# A nanobody interface with a Strongyloides speckle-type POZ protein

## The starting design

The starting design is a 117-residue nanobody set against a mostly helical surface of a Strongyloides speckle-type POZ protein, identified by orthology to a human protein. All structures and binding outcomes described here are computed rather than measured.

Target sequence, possibly a single domain: MVNFLYTRRSPRMDEMAIEMLKIAEKYKLEELKLIATKSLLSSLNVENACEYLEKSEMYSAKVLKEFVIRYIYLNAKEVVKSEKWSRIVTLYPLLLARIFNVAVDID

Starting binder sequence: QVQLAESGGGLVQPGGSLRLSCSASGGTDFIIIMGWYRQAPGKQRELVASIFNNRNGNTNYADSVKGRFTISRDNVEKRVYLEMNNLKPEDTAVYYCNAFTISGEYWGQGTQVTVSS

Predicted starting complex, target first:
């Protein structure tokens, strides 16, 4: 009971935010894109990081992409074990390269 | 504009402890990451610890401080803390609070930490 009441995640809320991001890009609604971005950043975790990175590329969400890339670099030990990591390596090699570029700003 | 204010630095003996505090004020911005960097004389600034403003509150630490330092946050007060235990002379540095927000990156003025006998 307590864990259910304190879960911070609803799969529907994540799906709604991703759909909001898609709609915002389709209609060039920058304020809506920022609203969706804030929601996605709030829900960001190891399991969804690769998906959020892909969606940020698909929907031209620059702010989301910047922070998801930084998240992935800082949490790489866990993110590379995620189901969708191989998808990033295979389909988005330039995004993979940008993850290593973050090392200059952090290290 | 976000303004960051550090406190809690000082002189401590090896093996001692300090707690740094950083508060954010001035802006209505959405803060995404807060953290601590340090710079020792003659060295480049390096990440010490960071904490994401996500539901899980993910934290990251430099290898050199893992197990000795703990970052935490108070979302109500927009504060971040660094608890530093078992301090060593190599921890001597100016410690800077850092925040990444939607509008940009911000830095505090720095607080000196000196670990010496």
């Amino acid at each position: 009971m307590v864990n259910f009441l304190y879960t911070r995640r609803s799969p529907r809320m994540d799906e709604m935010a991703i759909e909001m991001l898609k709609i915002a890009e389709k209609y060039k609604l920058e304020e809506l894109k920022l609203i969706a971005t804030k929601s996605l950043l709030s829900s960001l975790n190891v399991e969804n990081a690769c998906e959020y990175l892909e969606k940020s590329e698909m929907y031209s969400a620059k702010v989301l992409k910047e922070f998801v890339i930084r998240y992935i670099y800082l949490n790489a030990k866990e993110v590379v074990k995620s189901e969708k990591w191989s998808r990033i390596v295979t389909l988005y090699p330039l995004l993979l390269a940008r993850i290593f570029n973050v090392a200059v700003d952090i290290d | 504009q976000v303004q960051l204010a550090e406190s809690g630095g000082g002189l401590v003996q090896p093996g001692g402890s300090l707690r740094l505090s950083c508060s954010a004020s001035g802006g209505t911005d959405f803060i995404i990451i807060m953290g601590w960097y340090r710079q020792a004389p003659g060295k480049q600034r390096e990440l010490v610890a960071s904490i994401f403003n996500n539901r899980n509150g993910n934290t990251n630490y430099a290898d050199s401080v893992k197990g000795r330092f703990t970052i935490s946050r108070d979302n109500v007060e927009k504060r971040v803390y660094l608890e530093m235990n078992n301090l060593k002379p190599e921890d001597t540095a100016v410690y800077y609070c850092n925040a990444f927000t939607i509008s940009g990156e911000y830095w505090g003025q720095g607080t000196q930490v000196t670990v010496s006998s």

Residues are numbered sequentially along each chain, not by an antibody scheme.

In the binder's CDR1, Phe30 rests on target Lys38, Ile32 on Leu41 and Phe67, and Ile33 on Phe67 and Arg70. In CDR2, Phe52 lies against target Tyr71 and Leu74, while Asn54, Arg55 and Asn58 hydrogen bond to target Leu44, Ser42 and Tyr71, respectively. Framework Asn60 bonds to the backbone of target Leu74. In CDR3, Phe100 meets target Phe67 and Arg70, and Ile102 meets Leu34.

Each trial is compared with the parent sequence, meaning the best design up to that point.

## Nonpolar side chains across the binding loops

Applied to this binder, I33V is predicted to be detrimental to binding. Binder Ile33 sits against target Phe67 and Arg70, and with valine the nanobody cannot be placed reliably. Valine keeps the branched shape but is one carbon smaller, so the reach of isoleucine probably matters.

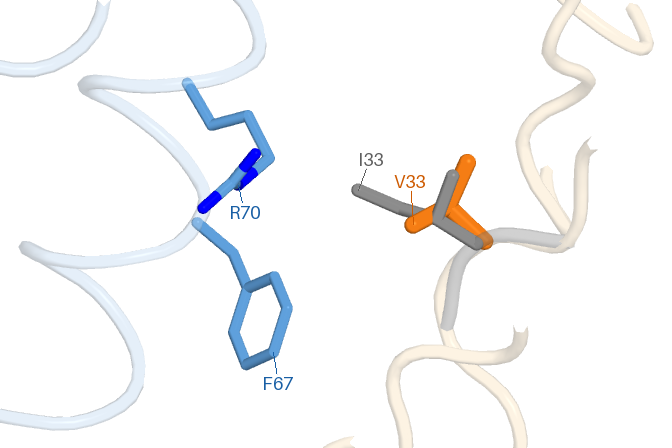
I33V is overlaid on the earlier pose near target Phe67 and Arg70, with the old side chain gray, the new one orange and target residues blue. Here and below, any dashes link polar atoms that lie close in one sampled model; some don't hold up in repeat predictions, and the text doesn't count them.

The predicted affinity conferred by I102D trails that of the parent sequence. Binder Ile102 contacts target Leu34, whereas the aspartate variant has no dependable binding geometry. A carboxylate is costly to strip of water, and a leucine neighbor would offer little in return.

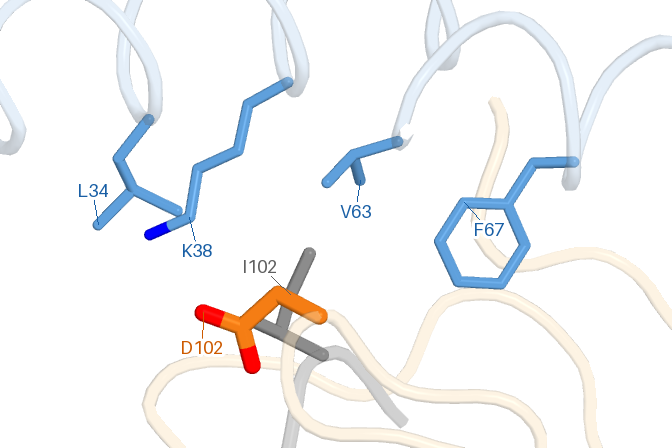
I102D is shown with target Leu34, Lys38, Val63 and Phe67.

Following F30Q, the complex is expected to be less stable. The ring of binder Phe30 lies against target Lys38, and the glutamine variant's placement is uncertain. A neutral amide may give up that packing without supplying a comparable attraction.

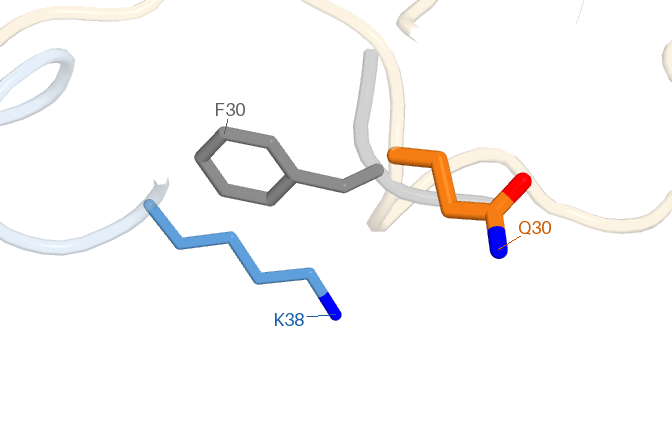
F30Q is overlaid on the earlier pose beside target Lys38.

In the next trial, F52L renders the binder less sticky toward the target, as modelled. Binder Phe52 nestles against target Tyr71 and Leu74, but no trustworthy arrangement emerges with leucine. Both side chains are hydrophobic, which suggests that the size or flat face of the ring counts.

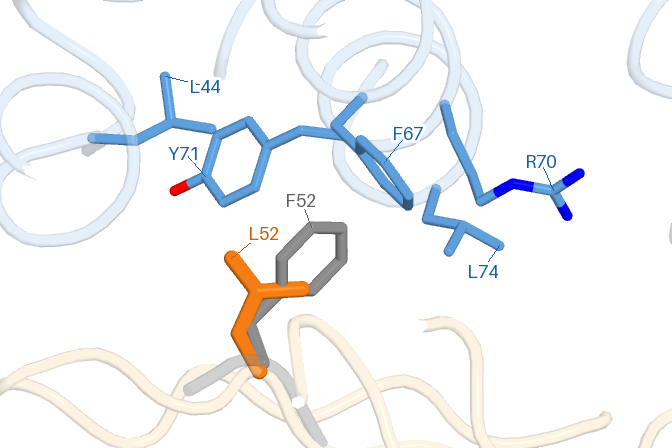
F52L is overlaid on the earlier pose among target Leu44, Phe67, Arg70, Tyr71 and Leu74.

The change F30E is a large predicted improvement on the parent sequence and is carried forward. Where binder Phe30 rested on target Lys38, glutamate only grazes it, and binder Ile102 gains contact with target Val63. Since the similarly sized glutamine fares worse, the negative charge is the likely advantage, perhaps through longer-range attraction to Lys38. No salt bridge is seen.

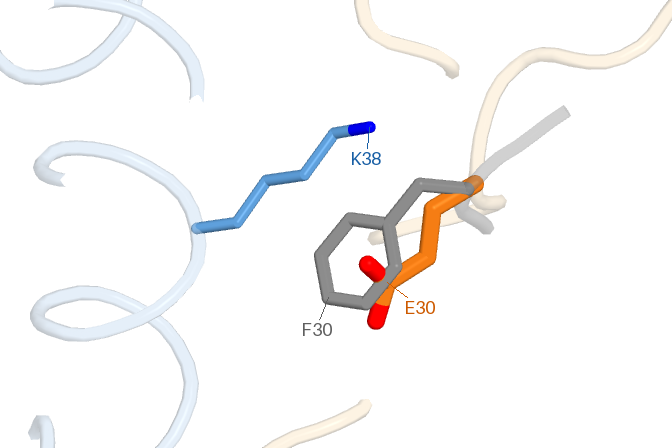
F30E is shown beside target Lys38.

## CDR2 and the surface around target Leu44

Applied to the binder now carrying Glu30, N56D is predicted to be about neutral for binding and is not kept. Binder Asn56 brushes target Leu44 and Asn45, while aspartate brushes only Asn45. Binder Arg55 also picks up contact with target Ser43. Position 56 appears too peripheral for this added charge to matter much.

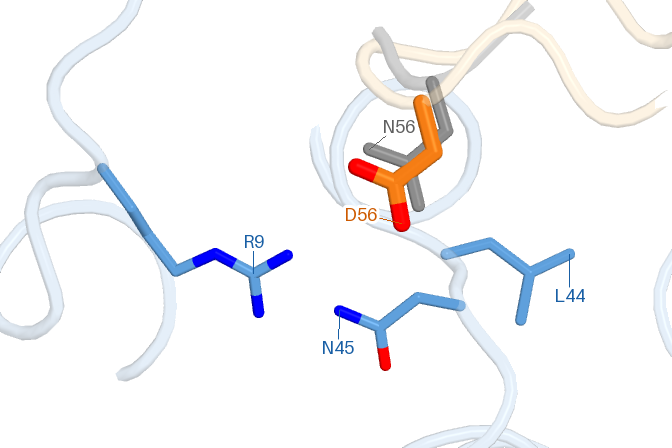
N56D is shown with target Arg9, Leu44 and Asn45.

The computed affinity conferred by F52L, this time alongside Glu30, falls far below that of the parent sequence. Here binder Phe52 lies against target Leu44 and Tyr71, and leucine again leaves the complex poorly defined. A loss in both backgrounds strengthens the inference that this site prefers an aromatic ring.

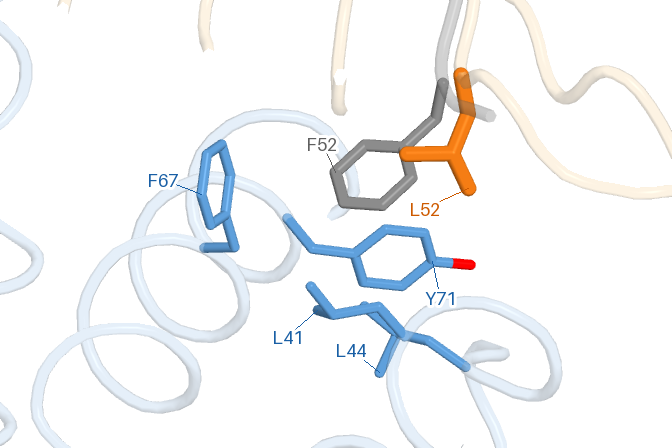
F52L is overlaid on the earlier pose among target Leu41, Leu44, Phe67 and Tyr71.

Following R55K, the modelled complex is less stable. Binder Arg55 leans on target Arg9 despite their like charges, and its backbone bonds to that of target Ser42. Lysine keeps the bond but loses the Arg9 contact. Arginine's flat guanidinium group can stack on another, and such packing may outweigh the repulsion.

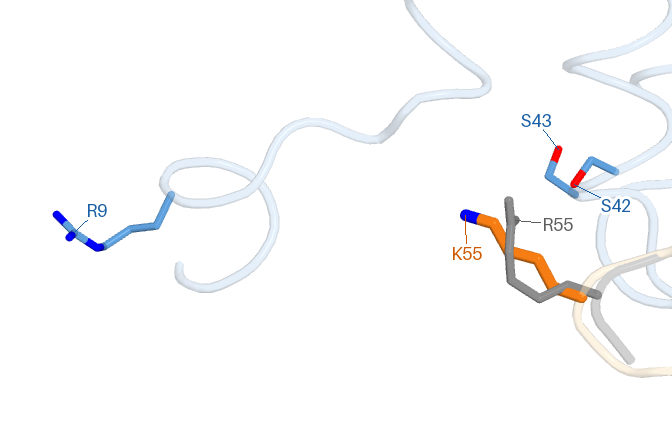
R55K is shown with target Arg9, Ser42 and Ser43.

In the following trial, N54W is predicted to make the binder far less sticky toward the target. Binder Asn54 fits against target Ser42 and hydrogen bonds to the Leu44 backbone. With tryptophan, no convincing docked position is found. The bulky indole probably cannot fit where the small amide makes its bond.

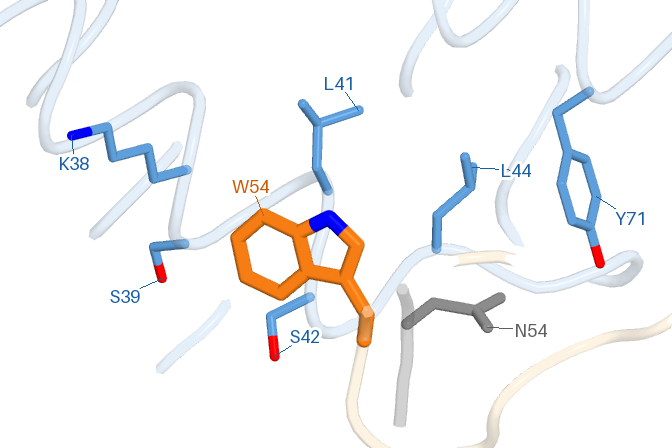
N54W is overlaid on the earlier pose near target Leu41, Ser42, Leu44 and Tyr71.

## CDR3 and CDR2 along the target helices

The change F100R is a computed improvement on the parent sequence and is retained with Glu30. Like the phenylalanine it replaces, binder Arg100 lies against target Phe67 and Arg70, although it now brings a positive charge near Arg70. Its long chain and planar tip plausibly substitute for the ring, but these contacts alone do not explain the gain.

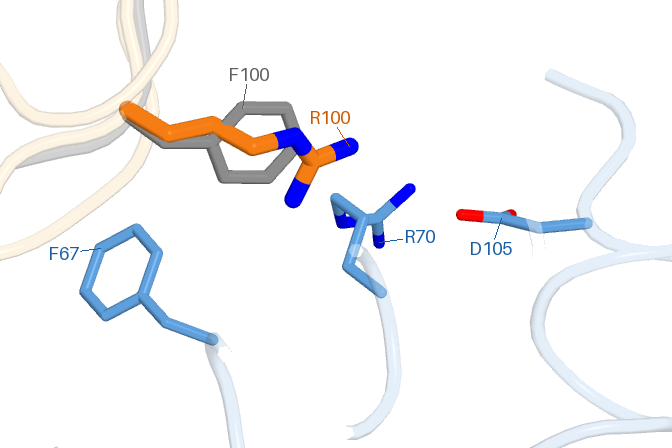
F100R is shown with target Phe67, Arg70 and Asp105.

Applied to this updated binder, I102L is predicted to be roughly neutral, so isoleucine stays. Binder Ile102 contacts target Leu34, Lys38 and Val63, while leucine keeps only Lys38. Nonpolar character may matter more here than the exact fit.

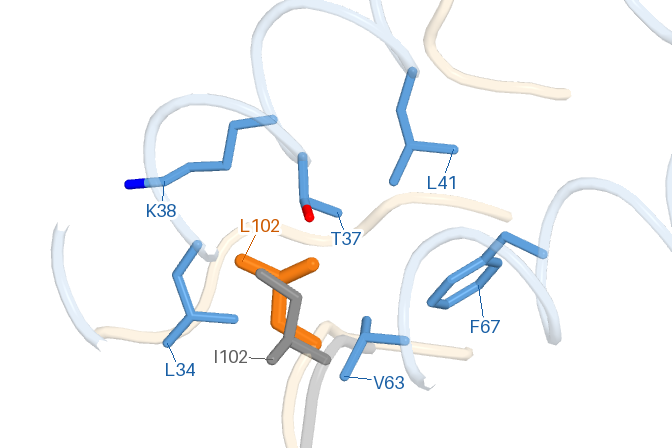
I102L is shown with target Leu34, Lys38, Val63 and their neighbors.

The expected affinity conferred by N58G lags far behind that of the parent sequence. Binder Asn58 both rests on and hydrogen bonds to target Tyr71, whereas glycine merely skims Asn75. Nearby, binder Asn54 gains a bond to the target Leu41 backbone and binder Asn56 settles on target Asn45, but binder Arg55 loses its bond to target Ser42. Removing the Tyr71 anchor and loosening the loop could both contribute.

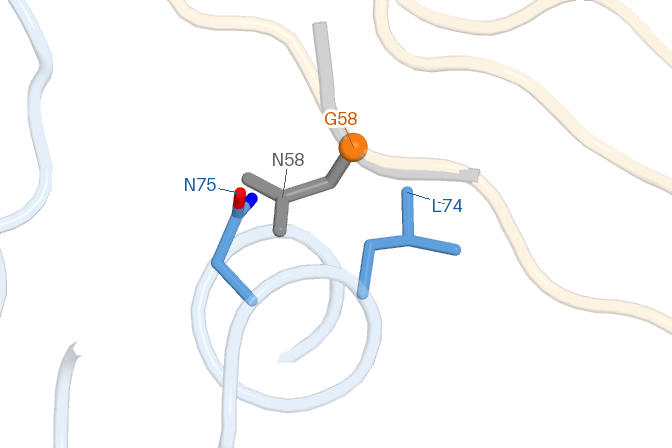
N58G is shown near target Leu74 and Asn75, with the old binder overlaid on the new pose.

Following I102Q, the complex is predicted to be much less stable. The contacts of binder Ile102 with target Leu34, Lys38 and Val63 give way to an unresolved binding mode. With aspartate also unfavorable and leucine tolerated, this patch seems to reject polar side chains, charged or not.

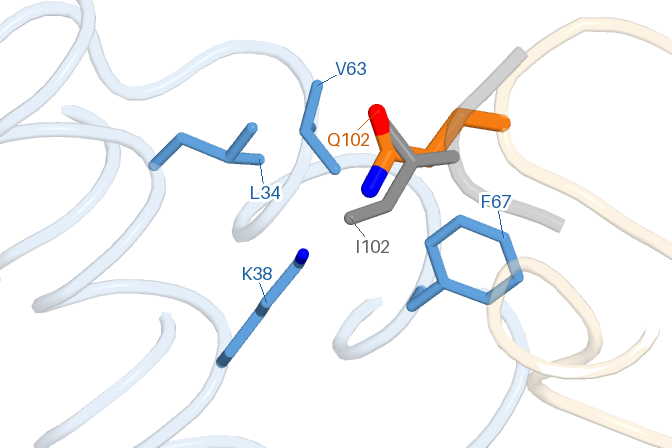
I102Q is shown with target Leu34, Lys38, Val63 and Phe67.

As modelled, R100E leaves the binder much less sticky toward the target. Binder Glu100 still touches target Phe67 and trades arginine's packing on Arg70 for a salt bridge to it. Both phenylalanine and arginine lie against Arg70, so broad contact may be worth more than pairing its charge.

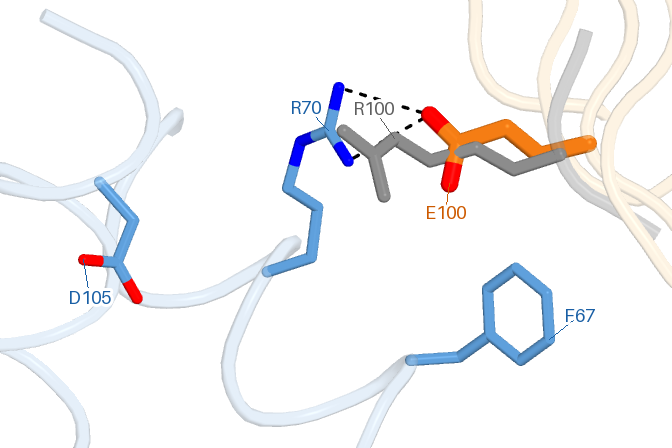
R100E is shown with target Phe67, Arg70 and Asp105.

The change N58T is a predicted improvement on the parent sequence and joins Glu30 and Arg100. Binder Thr58 preserves both the hydrogen bond and the packing that asparagine makes with target Tyr71, so the contacts do not account for the difference. Branched threonine may steady the loop, which would also fit the poor result with flexible glycine.

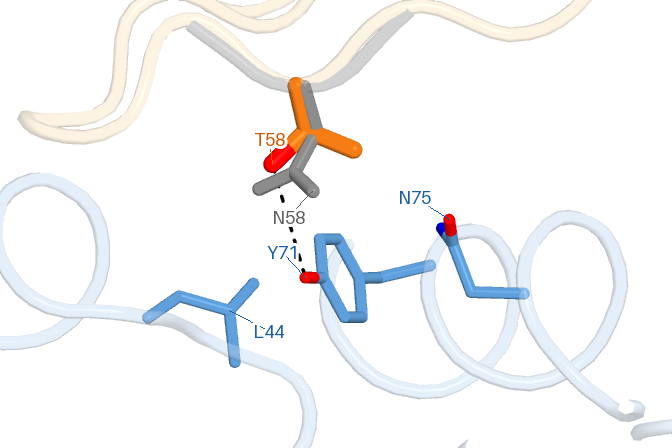
N58T is shown with target Leu44, Tyr71 and Asn75.

Applied to the binder carrying Thr58, I102L is predicted to be about neutral and is not adopted. Binder Ile102 sits against target Leu34, Lys38 and Val63, while leucine makes only glancing contact with Thr37, Leu41, Val63 and Phe67. The position again seems to accept a nonpolar side chain of similar size.

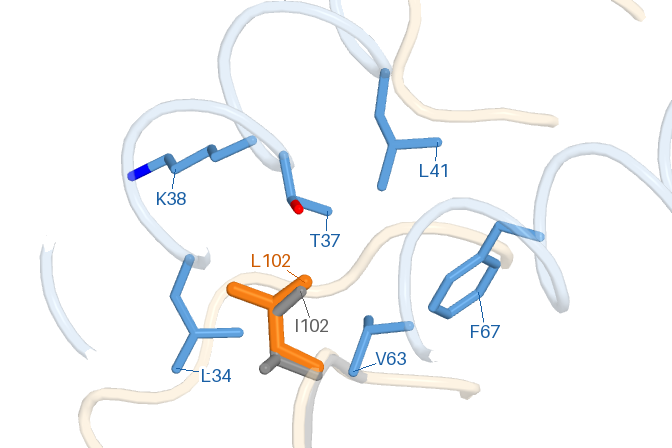
I102L is shown with target Leu34, Thr37, Lys38, Leu41, Val63 and Phe67.

## The interface as a whole

The best design overall combines F30E, N58T and F100R. It is predicted to bind far better than the starting design, and its interface is modelled with confidence.

Final binder sequence: QVQLAESGGGLVQPGGSLRLSCSASGGTDEIIIMGWYRQAPGKQRELVASIFNNRNGTTNYADSVKGRFTISRDNVEKRVYLEMNNLKPEDTAVYYCNARTISGEYWGQGTQVTVSS

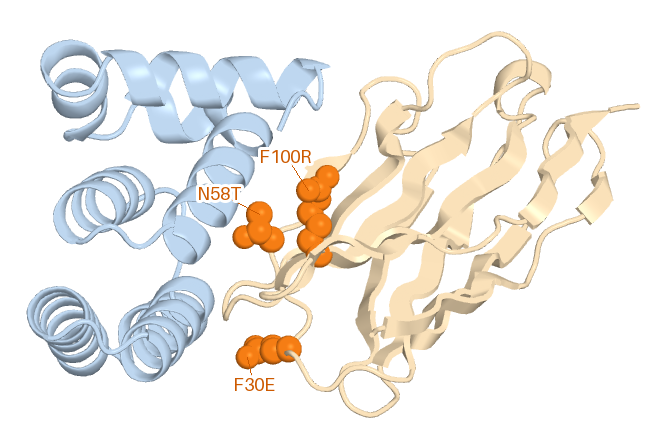
The final complex is shown with the target pale blue, the binder pale orange and side chains that differ from the start as orange spheres.

The predictions favor a nonpolar core: binder Ile33 on target Phe67 and Arg70, aromatic Phe52 on Tyr71 and Leu74, and isoleucine or leucine at 102 near Leu34, Lys38 and Val63. Binder Ile32 and Asn60 also make contacts but are untested.

Around this core, they favor compact hydrogen-bonding side chains, with binder Asn54 at the target Leu44 backbone and binder Thr58 at target Tyr71. Glutamate is preferred at binder position 30, near target Lys38, and arginine at 55 and 100. In the final complex, binder Arg100 also forms a salt bridge with target Asp105, which may help explain why it outperforms phenylalanine and glutamate.

On the binder, the predictions argue against trimming Ile33 or Phe52, placing a bulky ring at 54, lysine at 55 or glycine at 58, making 102 polar, or making 100 acidic simply because target Arg70 lies close by.